# Exploring minibinder edits against a thiol reductase

The target is a glutathione-dependent thiol reductase from Thiomicrospira, possibly a single domain of it.

Target sequence: MILYGIANCDTVRKAKKLLEQAAHPFRFHDFRKEGLTPTMIQAWLAYADYSQLINKRSTTWKGLNESEQQAIESQDLERVCQHPTLIKRPLLDTGSKLLIGFNASEYQSL

Starting minibinder, 70 residues: HRHLTRREMRRLVRRLARAVRRTIRRTGPSPRMQAILYRMLERLREGVEGPPEVFETRARTLINILKQVR

The predicted pose of the binder on its target:
């Protein structure tokens, strides 16, 4: 399994703790250290709808101008990758599905 | 702004299915990218029975990926 996010995020820390407590083997991908690419987003889009991935409640989204917001709404993946904090966190790629955000019940039923 | 009808959705599914096959033949993408394209097409077909805005989002996503595959 691959857990994606940013290491200092509270929901990411909660997800890591549950995976470790359940002894689920996983790799953590930190967007700040390892980056975000259009290829990664395309792989997630095989399991999720685009609107599920973008956090429009974030200060990152609210700080974008109207042109940038329109580009992201039109699925400009290069633009999304320039602002990794737009991605909802954590993401857990289980190999068969993508868990979006942190929900303890979903993690506990793995 | 008007949503697609189910007939229009099914027609678009057929067109994009052909575009996926053409893209795979022309560009020879990796087995992983081929699997992504076929799964996206499957998700598009499933969307015909659901809300039109979900179908339209999935169609846009598949079209954008096809443009990027070389």

The target's site is mostly helical, comprising Pro38, Thr39, Gln42, Ala43, Leu45, Ala46, Tyr47, Tyr50 and Ser74, with Ala48, Asp49 and Gln75 in loops. All structures and effects described here are computed predictions, not measurements.

Each variant edits the parent sequence, meaning the best binder so far. Residues below belong to the binder unless assigned to the target.

## 1. Q68F

Problem: Assuming the Q68F variant were built, would it beat the parent sequence at binding the target?

Solution: The prediction is yes, and Q68F is carried forward. Gln68, on helix 3, hydrogen-bonds to target Gln42, whereas phenylalanine rests against it. Covering this surface with a ring may be worth more than a hydrogen bond that competes with water.

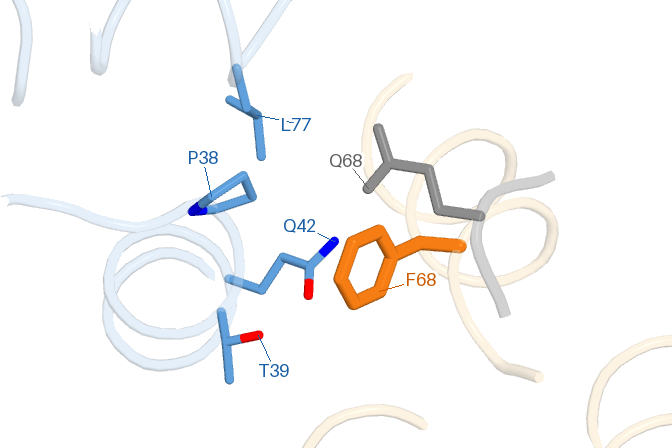
Q68F beside target Pro38, Thr39 and Gln42, with the old side chain gray, the new one orange and target residues blue. In every panel, a dashed line is a polar contact in that particular model; a bond that most other predictions lack is treated as absent in the text.

## 2. T61N

Problem: Is binding increased, decreased or unchanged by T61N?

Solution: Greatly decreased, by prediction. Thr61, on helix 3, touches target Leu45 and hydrogen-bonds to target Gln75. The variant cannot be placed reliably, so its contacts are unknown, but asparagine may be a poor substitute for threonine's compact pairing of methyl and hydroxyl groups.

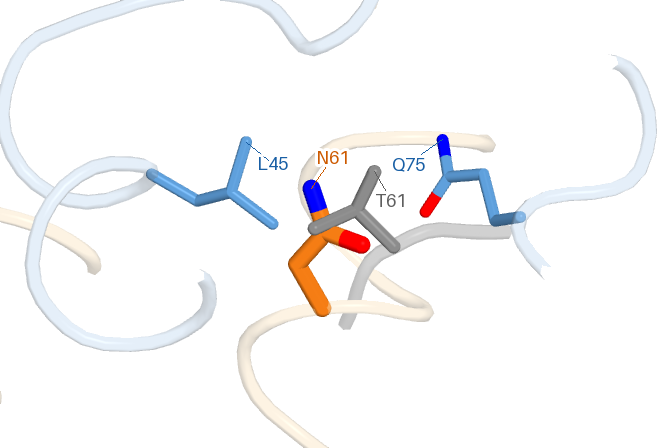
T61N with target Leu45 and Gln75.

## 3. R70Q

Problem: What does R70Q do to the interaction?

Solution: It is predicted to tighten it, and the edit is kept. Neither residue at this terminal loop position makes a lasting target contact. Ile36 gains a contact with target Gln42, but that does not clearly explain why removing the charge helps.

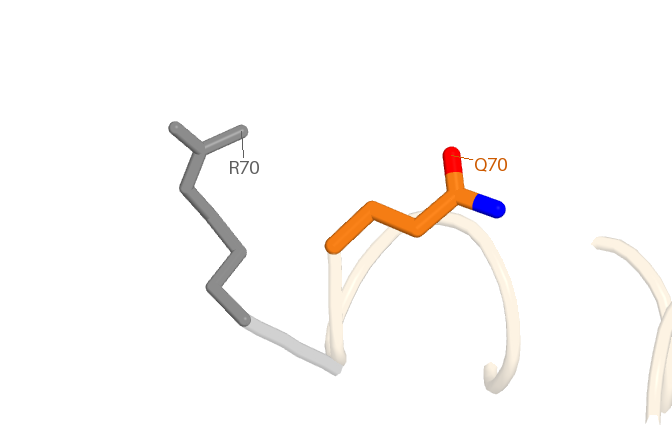
R70Q, with the old binder laid onto the new pose and no target residue near enough to draw.

## 4. I36N/T61I

Problem: Is I36N/T61I an upgrade?

Solution: No, it is a large predicted downgrade, with no dependable model of the complex. Ile36, on helix 2, lies against target Gln42, Ala43 and Ala46. Asparagine makes that position polar, while isoleucine at 61 removes the hydroxyl that bonds to target Gln75. Either edit, or both, could be responsible.

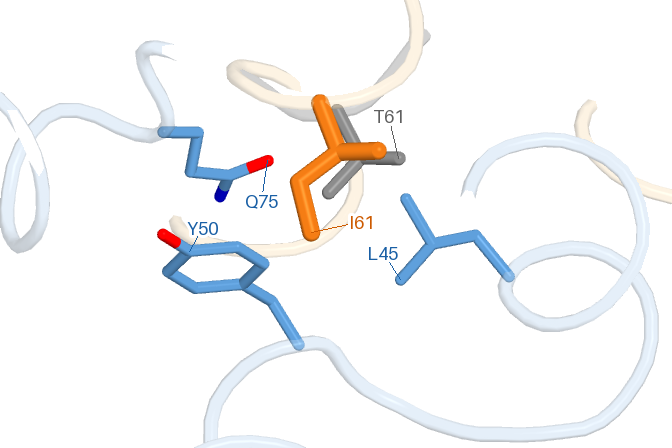
T61I laid onto the earlier design's pose, near target Leu45, Tyr50 and Gln75.

## 5. R43F

Problem: Which direction does binding move with R43F?

Solution: Sharply downward in the prediction. Arg43, on helix 2, lies along target Ala46, Tyr47 and Ala48 and forms a salt bridge with target Asp49. Phenylalanine touches the same residues but cannot pair with the charge, and Thr57 loses its backbone hydrogen bond to target Gln75. Both losses may contribute.

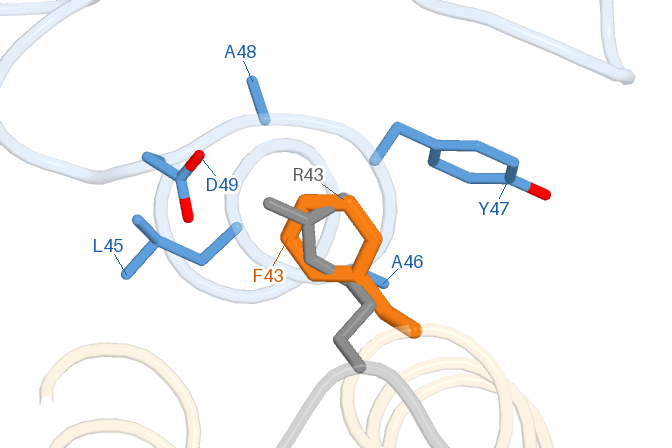
R43F along the target stretch from Leu45 to Asp49.

## 6. R58H

Problem: Can you tell me whether R58H improves or worsens binding?

Solution: It is expected to worsen it greatly. Arg58, on helix 3, leans on target Asp49 and forms a salt bridge with it. The variant's placement is uncertain, but histidine, shorter and mostly uncharged, probably cannot reproduce that pairing.

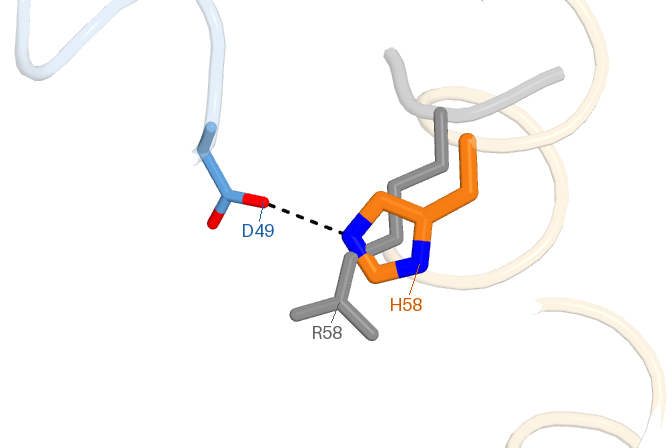
R58H beside target Asp49.

## 7. R39K

Problem: If built, would the R39K variant bind better than the parent sequence?

Solution: Probably not; it is predicted to fall short. Lysine preserves this helix 2 position's charge and its packing against target Ala46 and Tyr47, but loses arginine's hydrogen bond to the backbone of target Ala46. A charge may sit poorly here without a bond to compensate.

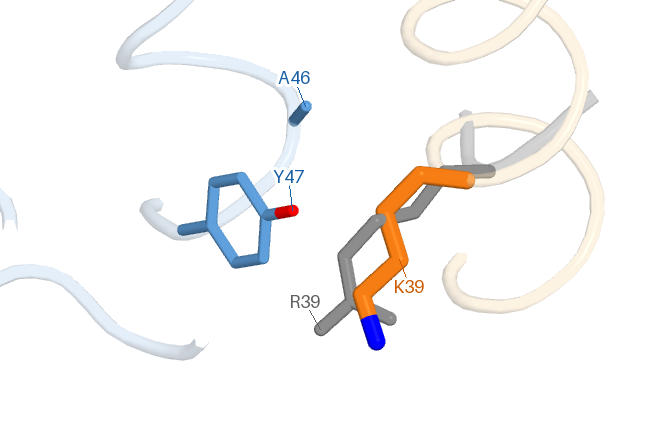
R39K with target Ala46 and Tyr47.

## 8. T57S/I65T

Problem: How would you classify the effect of T57S/I65T on binding?

Solution: Predicted binding is increased, and both helix 3 edits join the parent sequence. Ser57 keeps threonine's backbone hydrogen bond to target Gln75 and adds a side-chain bond, while Thr65 touches target Gln42 as isoleucine does. Elsewhere, Met40 gains contact with target Gln42, and Arg58 loses packing against target Asp49 but keeps its salt bridge. The added bond may help, though neither edit is tested alone.

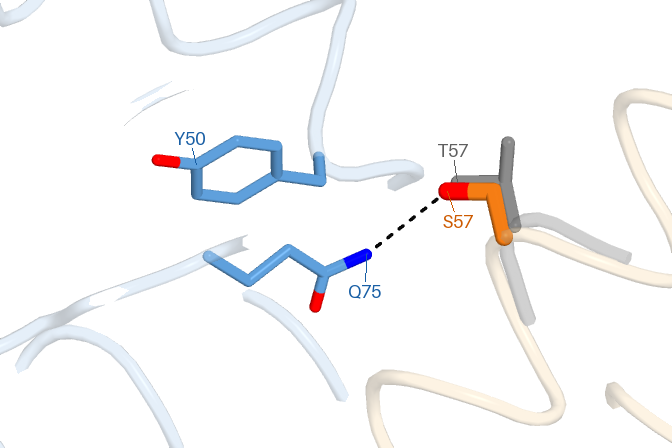
T57S near target Tyr50 and Gln75.

## 9. R43F

Problem: What does R43F do to the interaction in this parent sequence?

Solution: Nothing notable; the modelled interaction holds, and Arg43 stays. Phenylalanine keeps the packing but gives up the salt bridge to target Asp49 and a hydrogen bond to the backbone of target Tyr47. Met40 gains contact with target Ala46, while Arg60 loses target Ser74. Perhaps the added bonding around target Gln75 now cushions a previously costly edit.

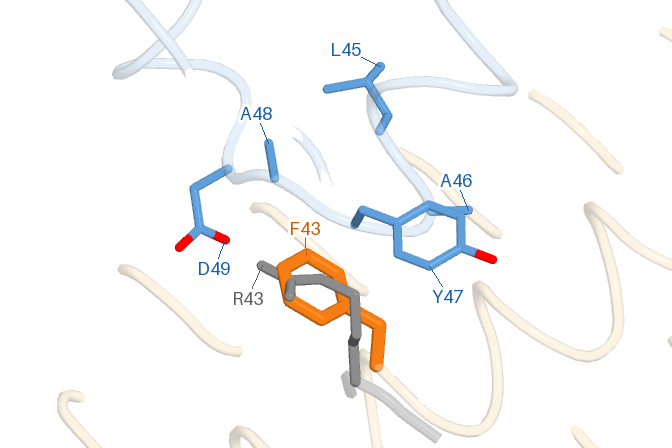
R43F with target Ala46, Tyr47, Ala48 and Asp49.

## 10. M40Q

Problem: Does M40Q count as an upgrade?

Solution: No, it is more of a predicted sidegrade and is not kept. Met40, on helix 2, rests against target Gln42 and Leu45. Glutamine instead hydrogen-bonds to the backbone of target Gln42 and touches target Ala46, apparently an even trade.

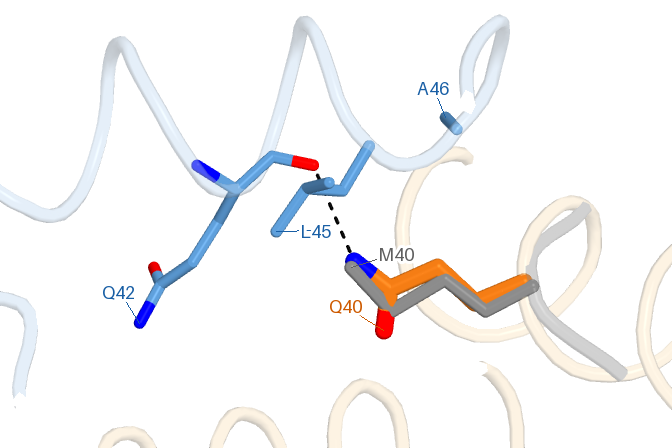
M40Q among target Gln42, Leu45 and Ala46.

## 11. V54T

Problem: Which way does binding move with V54T?

Solution: Nowhere; predicted binding stays flat, and Val54 remains. Both side chains only graze target Asp49 from helix 3, which may be why exchanging a methyl for a hydroxyl matters little.

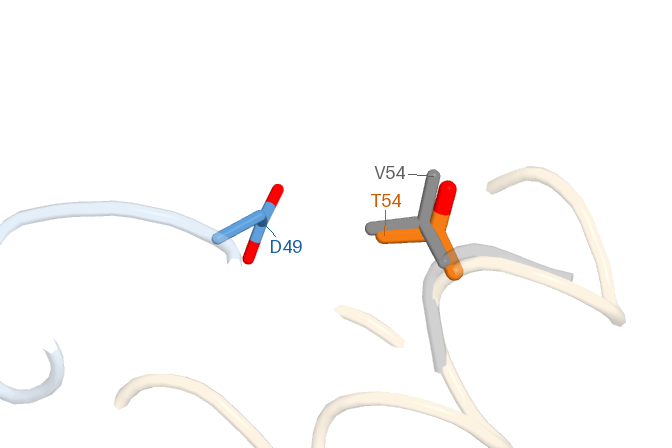
V54T near target Asp49.

## 12. R60T

Problem: Does R60T improve or worsen binding?

Solution: Neither; it looks neutral in the prediction and is not adopted. Arg60, on helix 3, touches target Ser74 and Gln75, while threonine reaches only the latter. Arginine's length and charge seem dispensable here.

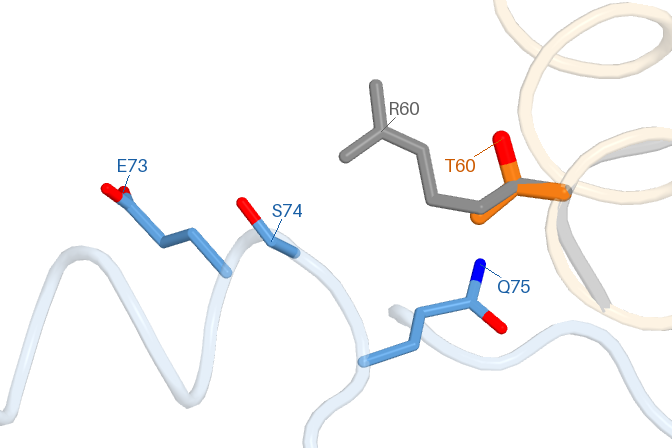
R60T beside target Glu73, Ser74 and Gln75.

## 13. R39L

Problem: Assuming the R39L variant were built, would it beat the parent sequence?

Solution: Probably not; they are predicted to be even, so Arg39 stays. Like lysine, leucine touches target Ala46 and Tyr47 without the backbone hydrogen bond. That bond therefore appears optional, perhaps because a nonpolar side chain sheds water more cheaply than a charged one.

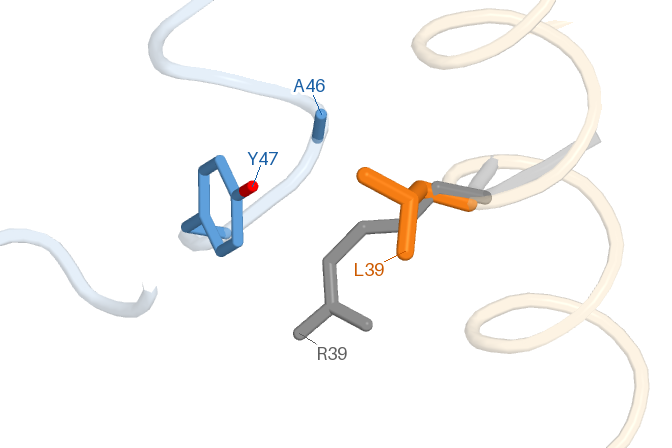
R39L with target Ala46 and Tyr47.

## 14. R58H

Problem: In the current parent sequence, does R58H leave binding increased, decreased or unchanged?

Solution: Computed binding is again greatly decreased. This time histidine is modelled touching and hydrogen-bonding to target Asp49, in place of arginine's salt bridge. Contact alone seems insufficient, suggesting that the charge pairing matters.

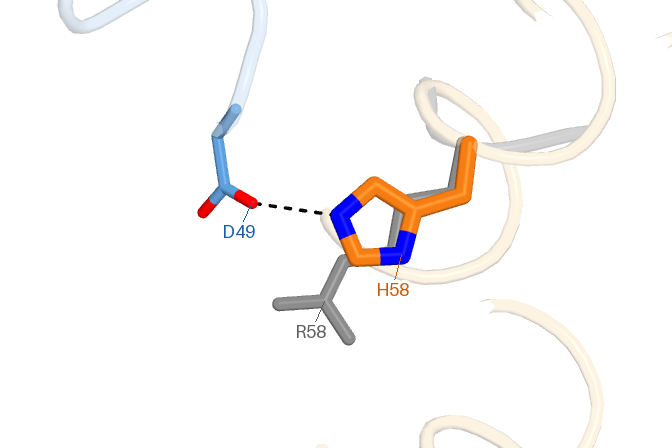
R58H next to target Asp49.

## 15. F68Y

Problem: What does F68Y do to the interaction?

Solution: Nothing notable is predicted, and Phe68 is retained. Both rings lie against target Pro38 and Gln42, so tyrosine's hydroxyl seems tolerated without adding anything.

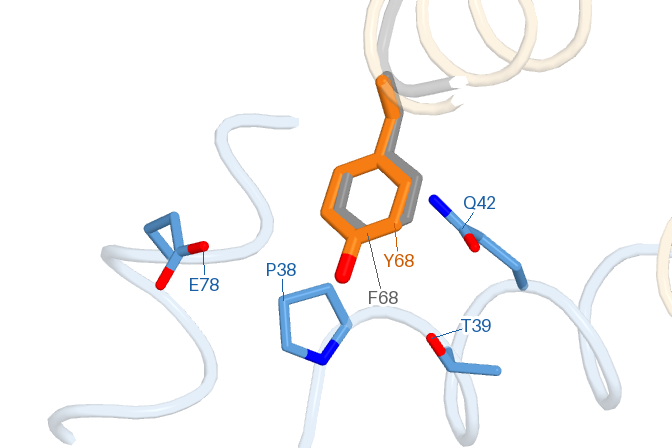
F68Y near target Pro38, Thr39, Gln42 and Glu78.

## 16. R39M/F68L

Problem: Is R39M/F68L an upgrade?

Solution: No, a predicted downgrade. Met39 still touches target Ala46 and Tyr47 but lacks the backbone hydrogen bond. Leu68 loses target Pro38 and only brushes target Gln42. Ile36 and Thr65 also lose target Gln42, although Ile36 gains target Ala46. Since leucine is tolerated at 39, the missing ring is a plausible cause, but the edits are not separated.

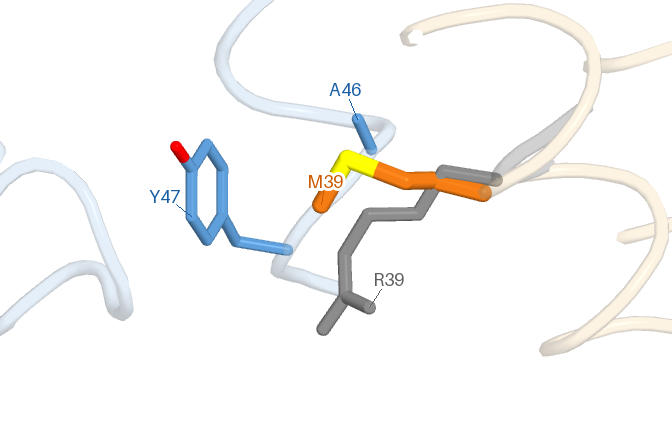
R39M beside target Ala46 and Tyr47.

## 17. M40L/T61N

Problem: Which direction does binding move with M40L/T61N?

Solution: Steeply downward, by prediction. Leu40 keeps target Leu45 but loses target Gln42, while Asn61 retains threonine's contact with target Leu45 and hydrogen bonds to target Gln75. Arg43 gains a bond to the backbone of target Leu45, and Arg60 loses target Ser74. These contacts do not explain so large a drop. T61N is suspect given its earlier result alone, though M40L may contribute.

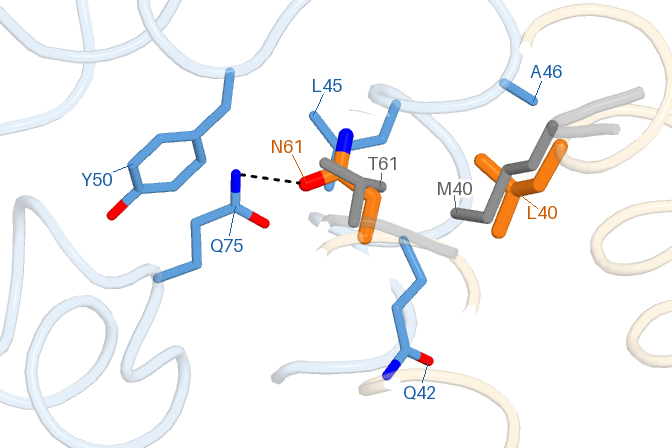
M40L/T61N with target Gln42, Leu45, Ala46, Tyr50 and Gln75.

## The best design and what the target wants

The best design carries T57S/I65T/Q68F/R70Q. It is predicted to bind far better than the start, with a confidently modelled interface.

Final sequence: HRHLTRREMRRLVRRLARAVRRTIRRTGPSPRMQAILYRMLERLREGVEGPPEVFESRARTLINTLKFVQ

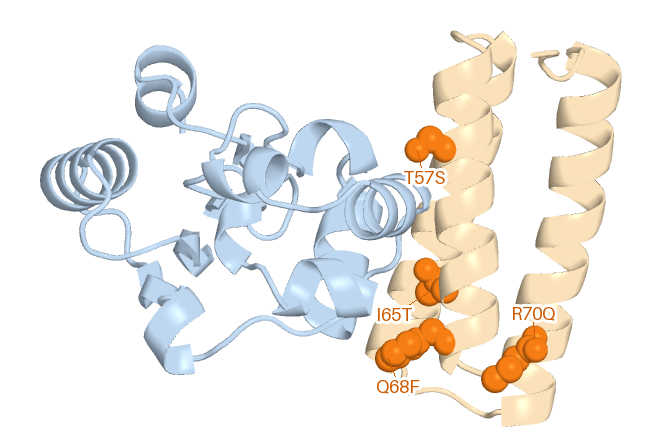
The whole final complex, with the target pale blue, the binder pale orange and side chains that differ from the start as orange spheres.

On helix 3, the predictions favor arginine at 58 to pair with target Asp49, threonine at 61 to span target Leu45 and Gln75, and an aromatic ring at 68 over target Pro38 and Gln42. Serine at 57, bonding to target Gln75, and threonine at 65, against target Gln42, are favored as a pair. Glutamine is preferred to arginine at the terminus, for unclear reasons.

On helix 2, Ile36 and Met40 supply packing around target Gln42, though glutamine serves equally at 40. Position 39 accepts arginine or leucine against target Ala46 and Tyr47. Arginine is the safer choice at 43, since tolerance of phenylalanine depends on the rest of the binder.

The predictions tolerate threonine at 54 or 60, but argue against histidine at 58, asparagine at 61, lysine at 39, and the combinations I36N/T61I and R39M/F68L. Overall, they favor close packing along the target's helix, held by charge pairing at its Asp49 and hydrogen bonds at its Gln75.